The target is a death domain-containing protein from Araneoidea, and the sequence used here may be a single domain of it. Its binding site is mostly helical, with a hydrophobic patch and several lysines and arginines.

Target sequence: MASYFIYIHQLPFQPRRELCRILDADTRWEELGGIHMDYDVKTLTLIGQVLQRDKSPTWELLNKYSEQNGTIKRLFVMLARMDHQRAMSVLKPYVEE

Starting design, an 85-residue minibinder: NPLAVPGILVIGVDRIAPREVEVKLLVDGAELSDAEIDRNKALIREKARRLLGARRVKFLIVKLPPNGGDDDDAVIYITVDSAPQ

Predicted complex (target, then binder):
């Protein structure tokens, strides 16, 4: 096993920022967090409040999921279930076969 | 989706070179065997040749575990057509 990108906290800054740009712009971070990560409405509301400080809700969502040992593979599969091609393309270099 | 075929969800098509496309597929492992997946790849290759002028097709396939399975058990394949003769 020669993987070096397993957990979300290991994802480099540039692909993480691009993923956030995509999911913030189309607001699908809410679907990702609520449907696929099973966060409740209260949690998603708190995450969304970062917009009032000009911060990325997706970045905060990924921080929270990373605290639960979220993996890049699980995130990639969630994005596939969402039919989110653009977000998948950002993560493709970091997933194992 | 111009490359749609029955039994497999085409979730993305990207031209990565003048005559090469990447096709992203989502497959429910409970619905399709590996042999059925290969048959659908052949159909998608033929459509890509006819409709997009693509000589090569690179597949990225997310095969989901059967009903109730853990997403950690999903299988991610990347395959490329053989070089043309």
């Amino acid at each position: 096993m020669a993987s070096y990108f397993i957990y979300i906290h290991q994802l480099p800054f540039q692909p993480r920022r691009e993923l956030c740009r995509i999911l913030d712009a189309d607001t699908r971070w809410e679907e990702l967090g609520g449907i696929h990560m099973d966060y409740d409405v209260k949690t998603l509301t708190l995450i969304g409040q970062v917009l009032q400080r000009d911060k990325s809700p997706t970045w905060e969502l990924l921080n929270k999921y990373s605290e639960q040992n979220g993996t890049i593979k699980r995130l990639f599969v969630m994005l596939a279930r969402m039919d989110h091609q653009r977000a998948m393309s950002v993560l493709k270099p970091y997933v194992e076969e | 989706n111009p490359l749609a075929v029955p039994g497999i969800l085409v979730i993305g098509v990207d031209r990565i070179a003048p005559r090469e496309v990447e096709v992203k597929l989502l497959v429910d492992g409970a619905e399709l065997s590996d042999a059925e997946i290969d048959r659908n790849k052949a159909l998608i290759r033929e459509k890509a040749r006819r409709l997009l002028g693509a000589r090569r097709v690179k597949f990225l396939i997310v095969k989901l575990p059967p009903n109730g399975g853990d997403d950690d058990d999903a299988v991610i394949y990347i395959t490329v057509d053989s070089a043309p003769q």

All structures and binding effects described here come from computer models, and none has been measured in an experiment.

On the target, F76, V77, A80, M88 and V95 supply the nonpolar surface, while K73, R74, R81 and K92 supply positive charge. The binder covers the nonpolar part with strand residues I11, L26, L60, V62 and I76. Its acidic loop, D70 to D72, pairs with target R74 and R81. Each variant is made from the working design, the best so far, and compared with it.

I11Y, in the binder's first strand, gives a predicted loss in binding. The isoleucine rests against target A80, D83 and M88, whereas the tyrosine variant cannot be placed reliably. The ring may be too bulky for this spot, and I11 stays.

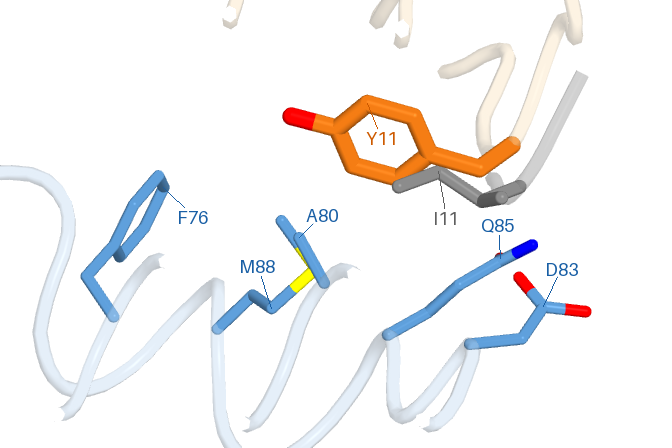
I11Y is shown with the old side chain in gray, the new one in orange, and target F76, A80, D83, Q85 and M88 in blue. Here and below, any dashes link polar atoms that lie close in one sampled model; the text goes by what most predictions agree on, which may be fewer bonds.

The V62Y variant is predicted to bind more weakly. In the third strand, valine touches target F76 and A80. The binding arrangement with tyrosine is uncertain, so crowding of a closely fitted hydrophobic patch is only a plausible explanation.

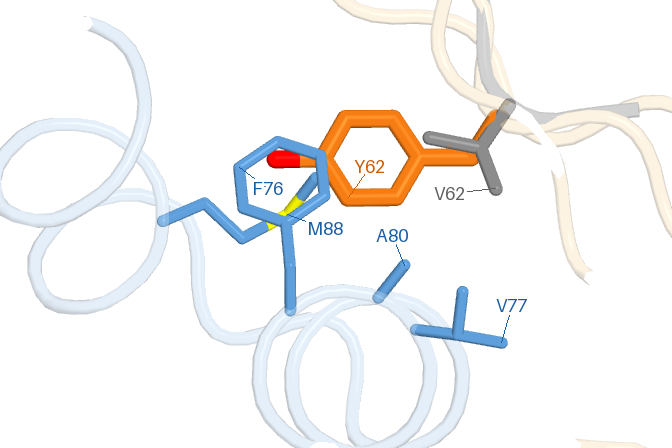
V62Y is laid onto the earlier design's pose, beside target F76, V77, A80 and M88.

D70R reverses a charge in the acidic loop and brings a predicted loss. The aspartate forms a salt bridge with target R74. The variant yields no dependable model of the complex, but an arginine here would probably be repelled by that same partner.

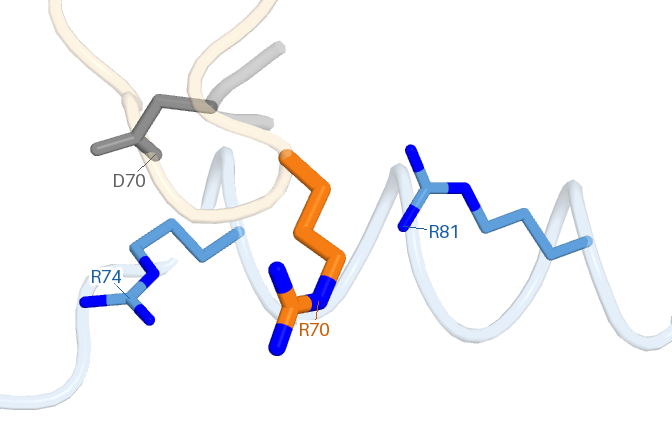
D70R is shown with target R74 and R81.

D72E lengthens a loop side chain by one carbon and brings a predicted gain. Glutamate keeps the salt bridge to target R74 and the backbone hydrogen bond to K73, and adds a hydrogen bond to T71 and packing against K73. Binder I76 also comes into contact with target K73. The extra reach seems to let the same charge engage more of the surface. E72 enters the working design.

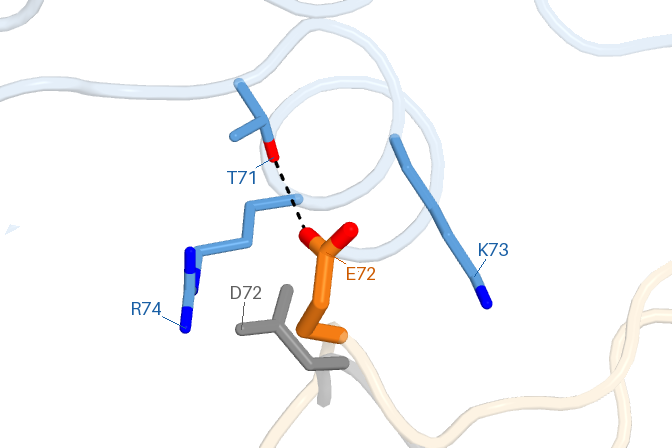
D72E is shown with target T71, K73 and R74.

For L60Q, in the third strand, the result is a large predicted loss. Leucine lies against target F76 and K92, and with glutamine the binder has no trustworthy placement. A polar amide is likely a poor partner for an aromatic ring and the hydrocarbon stem of a lysine.

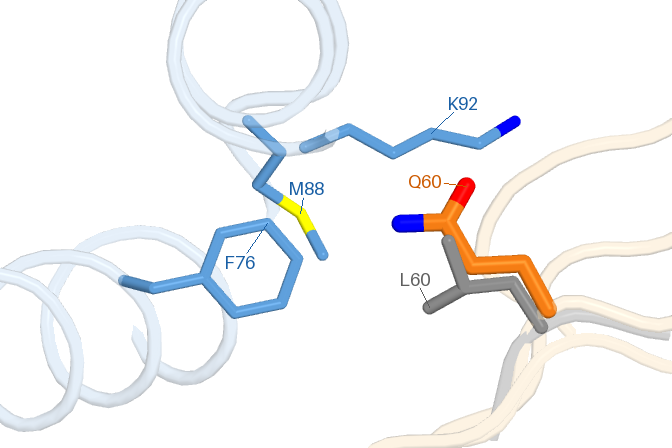
L60Q appears beside target F76, M88 and K92.

I76V trims a carbon from a fourth-strand side chain and is predicted to weaken binding. Isoleucine reaches both K73 and F76 of the target, while valine reaches only F76. Binder V62 also loses contact with target V77, suggesting that the smaller residue leaves this region more loosely packed.

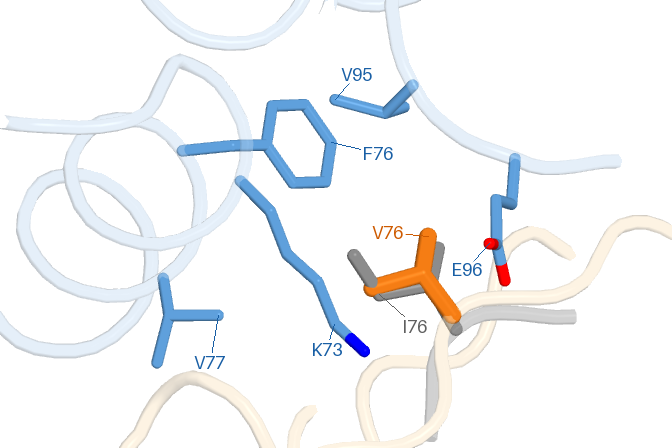
I76V appears beside target K73, F76, V77, V95 and E96.

With K24D, in the second strand, the binder is predicted to bind more tightly. Lysine touches target Q85 and M88 and hydrogen-bonds to S89, and aspartate trades these contacts for a salt bridge with K92. A close approach of like charges, binder K58 and target K92, also disappears. Better charge matching probably outweighs the contacts given up, and D24 is carried forward with E72.

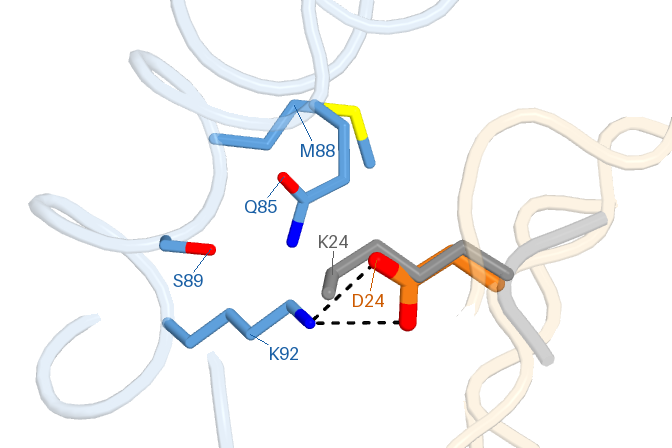
K24D is shown with target Q85, M88, S89 and K92.

E72H produces a large predicted loss. Histidine retains the backbone hydrogen bond to target K73 and still touches R74, but the R74 salt bridge and the T71 hydrogen bond are gone. Neither this residue nor binder I76 packs against target K73 any longer. Together with D72E, this suggests that the position benefits from both negative charge and reach.

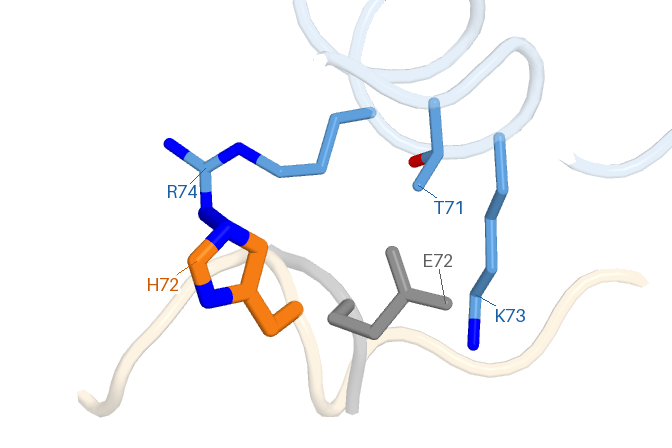
E72H is shown with target T71, K73 and R74.

The D71Q variant, with an amide in the middle of the acidic loop, is predicted to bind more weakly. Both side chains touch target V77, but only aspartate forms a salt bridge with R81. The missing charge pair is the likely cost.

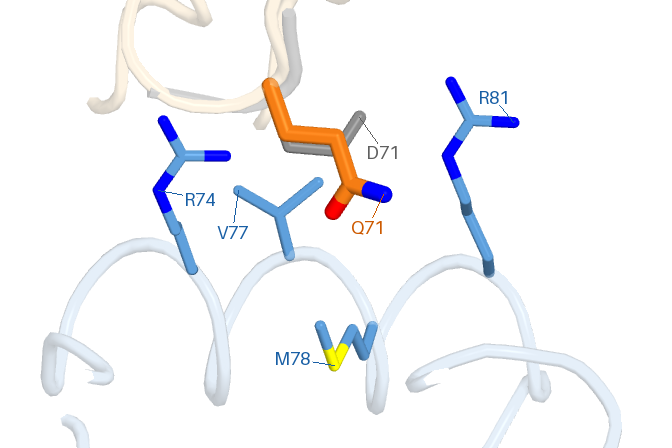
D71Q appears with target R74, V77, M78 and R81.

D14H, in the first strand, leads to a predicted loss. Aspartate hydrogen-bonds to target Q85, whereas histidine only grazes Q85, S89 and K92. Binder I11 exchanges its packing against target Q85 for a backbone hydrogen bond, which apparently does not make up the difference.

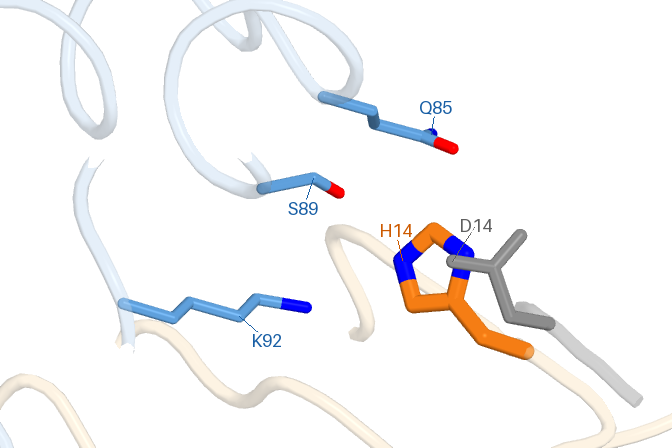
D14H appears with target Q85, S89 and K92.

I11Q leaves predicted binding essentially unchanged. Isoleucine sits against target A80, D83, Q85 and M88. Glutamine keeps the M88 contact and hydrogen-bonds to D83 and the backbone of A80, while binder I76 loses its contact with target K73. Polar bonds seem able to stand in for packing on this mixed surface. With no clear advantage to the substitution, the working design keeps I11.

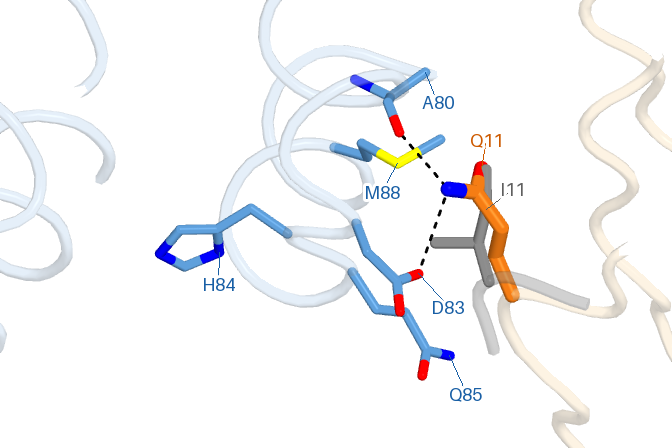
I11Q is shown among target A80, D83, H84, Q85 and M88.

D24H is predicted to weaken binding. Histidine gives up the salt bridge to target K92 and instead touches and hydrogen-bonds to Q85. Binder D14 loses its own bond to that glutamine, binder I11 switches from packing against it to a backbone hydrogen bond, and binder I78 gains contact with target K92. Of lysine, histidine and aspartate at this position, the acid fares best, probably because it alone complements the charge of K92.

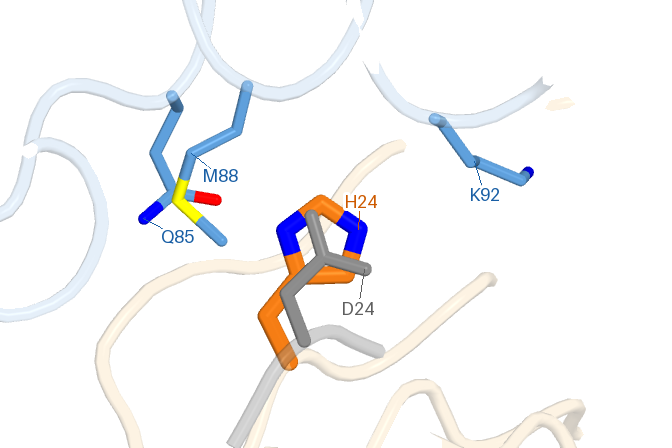
D24H is shown with target Q85, M88 and K92.

N67S, in a binder loop, gives a predicted loss. Neither asparagine nor serine makes a lasting contact with the target, so the contacts do not explain this result.

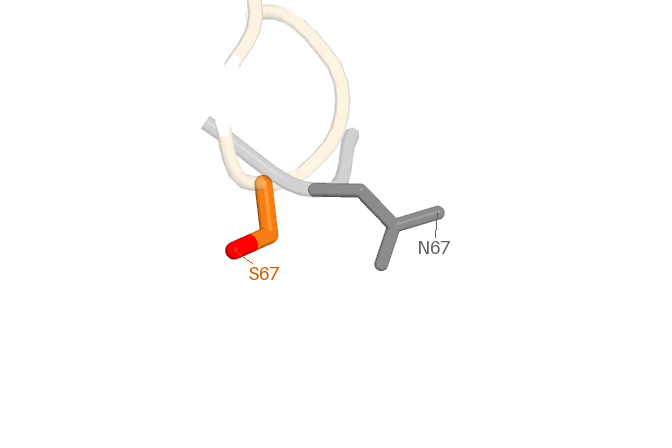
N67S is shown with no target residue near enough to be drawn.

L9R, in the loop just before the first strand, gives a large predicted gain. Leucine has no consistent partner on the target, but arginine forms a salt bridge with D83 and a hydrogen bond to the backbone of R81. Target Q85 also changes partners, releasing binder D14 and hydrogen-bonding to D24 and the backbones of G12 and V13. The long, positive side chain suits an acidic spot in a largely basic site, and may help seat the adjoining strand. R9 joins D24 and E72 in the working design.

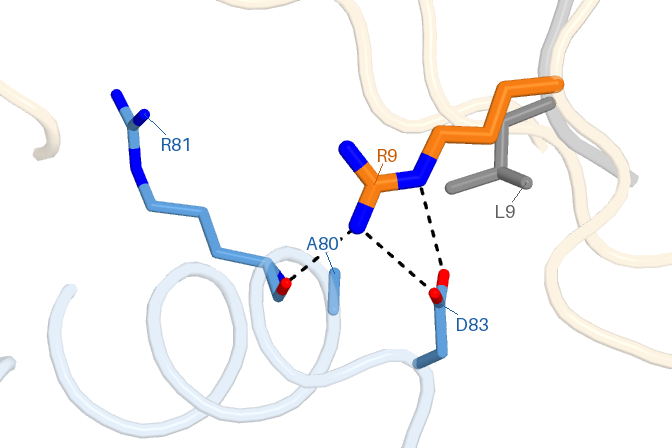
L9R is shown with target A80, R81 and D83.

The D70L variant is predicted to bind more weakly. Leucine loses the salt bridge to target R74 and finds no stable contact in its place. Binder E72 also loses its hydrogen bond to target T71 and its packing against K73. Since both arginine and leucine fall short here, the acid itself probably matters, perhaps partly by positioning the loop.

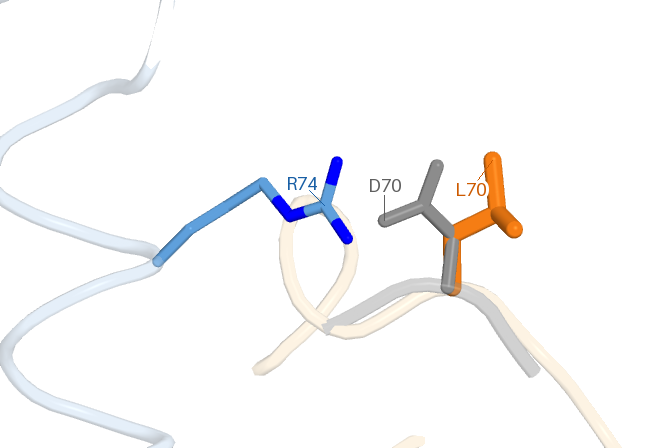
D70L appears beside target R74.

I11Y, now made alongside R9, D24 and E72, causes a large predicted loss. Of isoleucine's contacts with target A80, D83, Q85 and M88, tyrosine keeps only M88. Binder R9 loses its hydrogen bond to the backbone of target R81, and binder G12 and D24 lose theirs to Q85. Given that flexible glutamine is tolerated in an earlier working design, the rigid bulk of the ring is the likely problem.

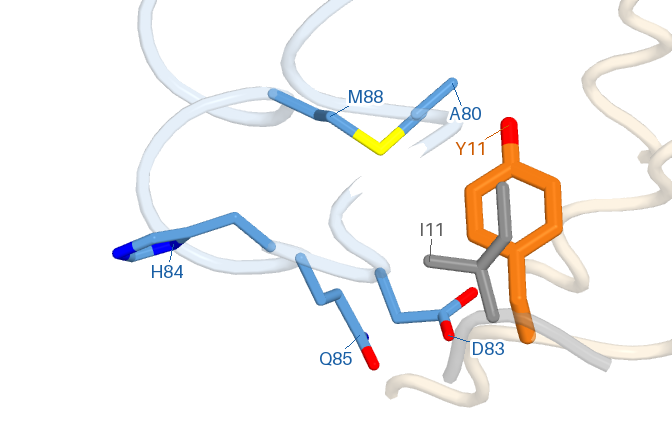
I11Y is shown among target A80, D83, H84, Q85 and M88.

G12A adds a methyl group to the first strand and results in a predicted loss. Alanine touches target Q85 but lacks glycine's backbone hydrogen bond to it. The bonds from binder V13 and D24 to Q85 go too, as does the packing from I11, although D14 regains its bond. Glycine probably leaves room for the target's glutamine to approach the strand backbone.

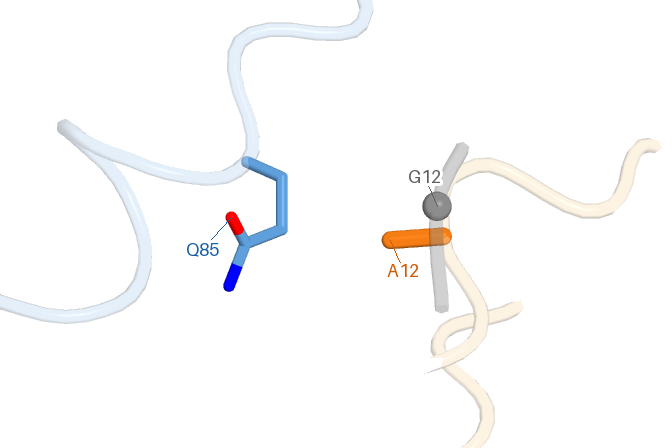
G12A appears beside target Q85.

The best design of the series is L9R+K24D+D72E. It is predicted to bind far more tightly than the starting design, and its interface is modelled with confidence.

Final sequence: NPLAVPGIRVIGVDRIAPREVEVDLLVDGAELSDAEIDRNKALIREKARRLLGARRVKFLIVKLPPNGGDDEDAVIYITVDSAPQ

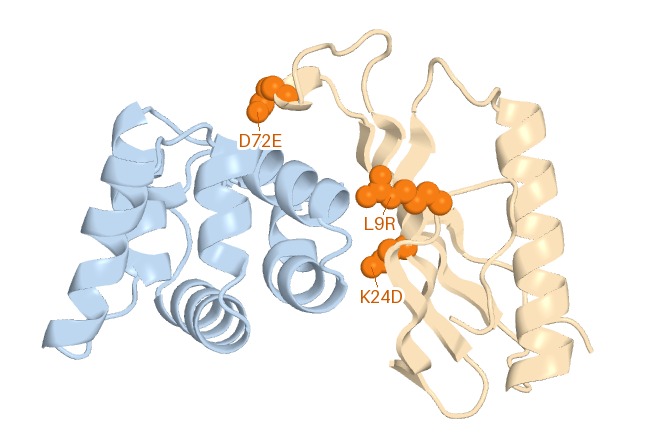
The whole final complex is shown with the target in pale blue, the binder in pale orange, and the side chains of L9R+K24D+D72E as orange spheres.

Against this target, the predictions favor a closely fitted aliphatic surface flanked by complementary charges. Binder L60, V62 and I76 cover the patch around target F76, V77 and A80, and position 11 accepts isoleucine or, in the one background tried, glutamine. Acids are favored opposite the target's basic residues: binder D24 at K92, D71 at R81, and D70 and E72 at R74, with glutamate preferred over aspartate at 72. Arginine at binder position 9, facing target D83, gives the largest predicted gain, and glycine at 12 appears to keep the backbone open to target Q85. The predictions argue against tyrosine at 11 or 62, a polar residue such as glutamine at 60, a shorter side chain at 76, alanine at 12, and removing the acids at 24 or 70 to 72. They also favor aspartate over histidine at 14 and, for no evident reason at the interface, asparagine over serine at 67.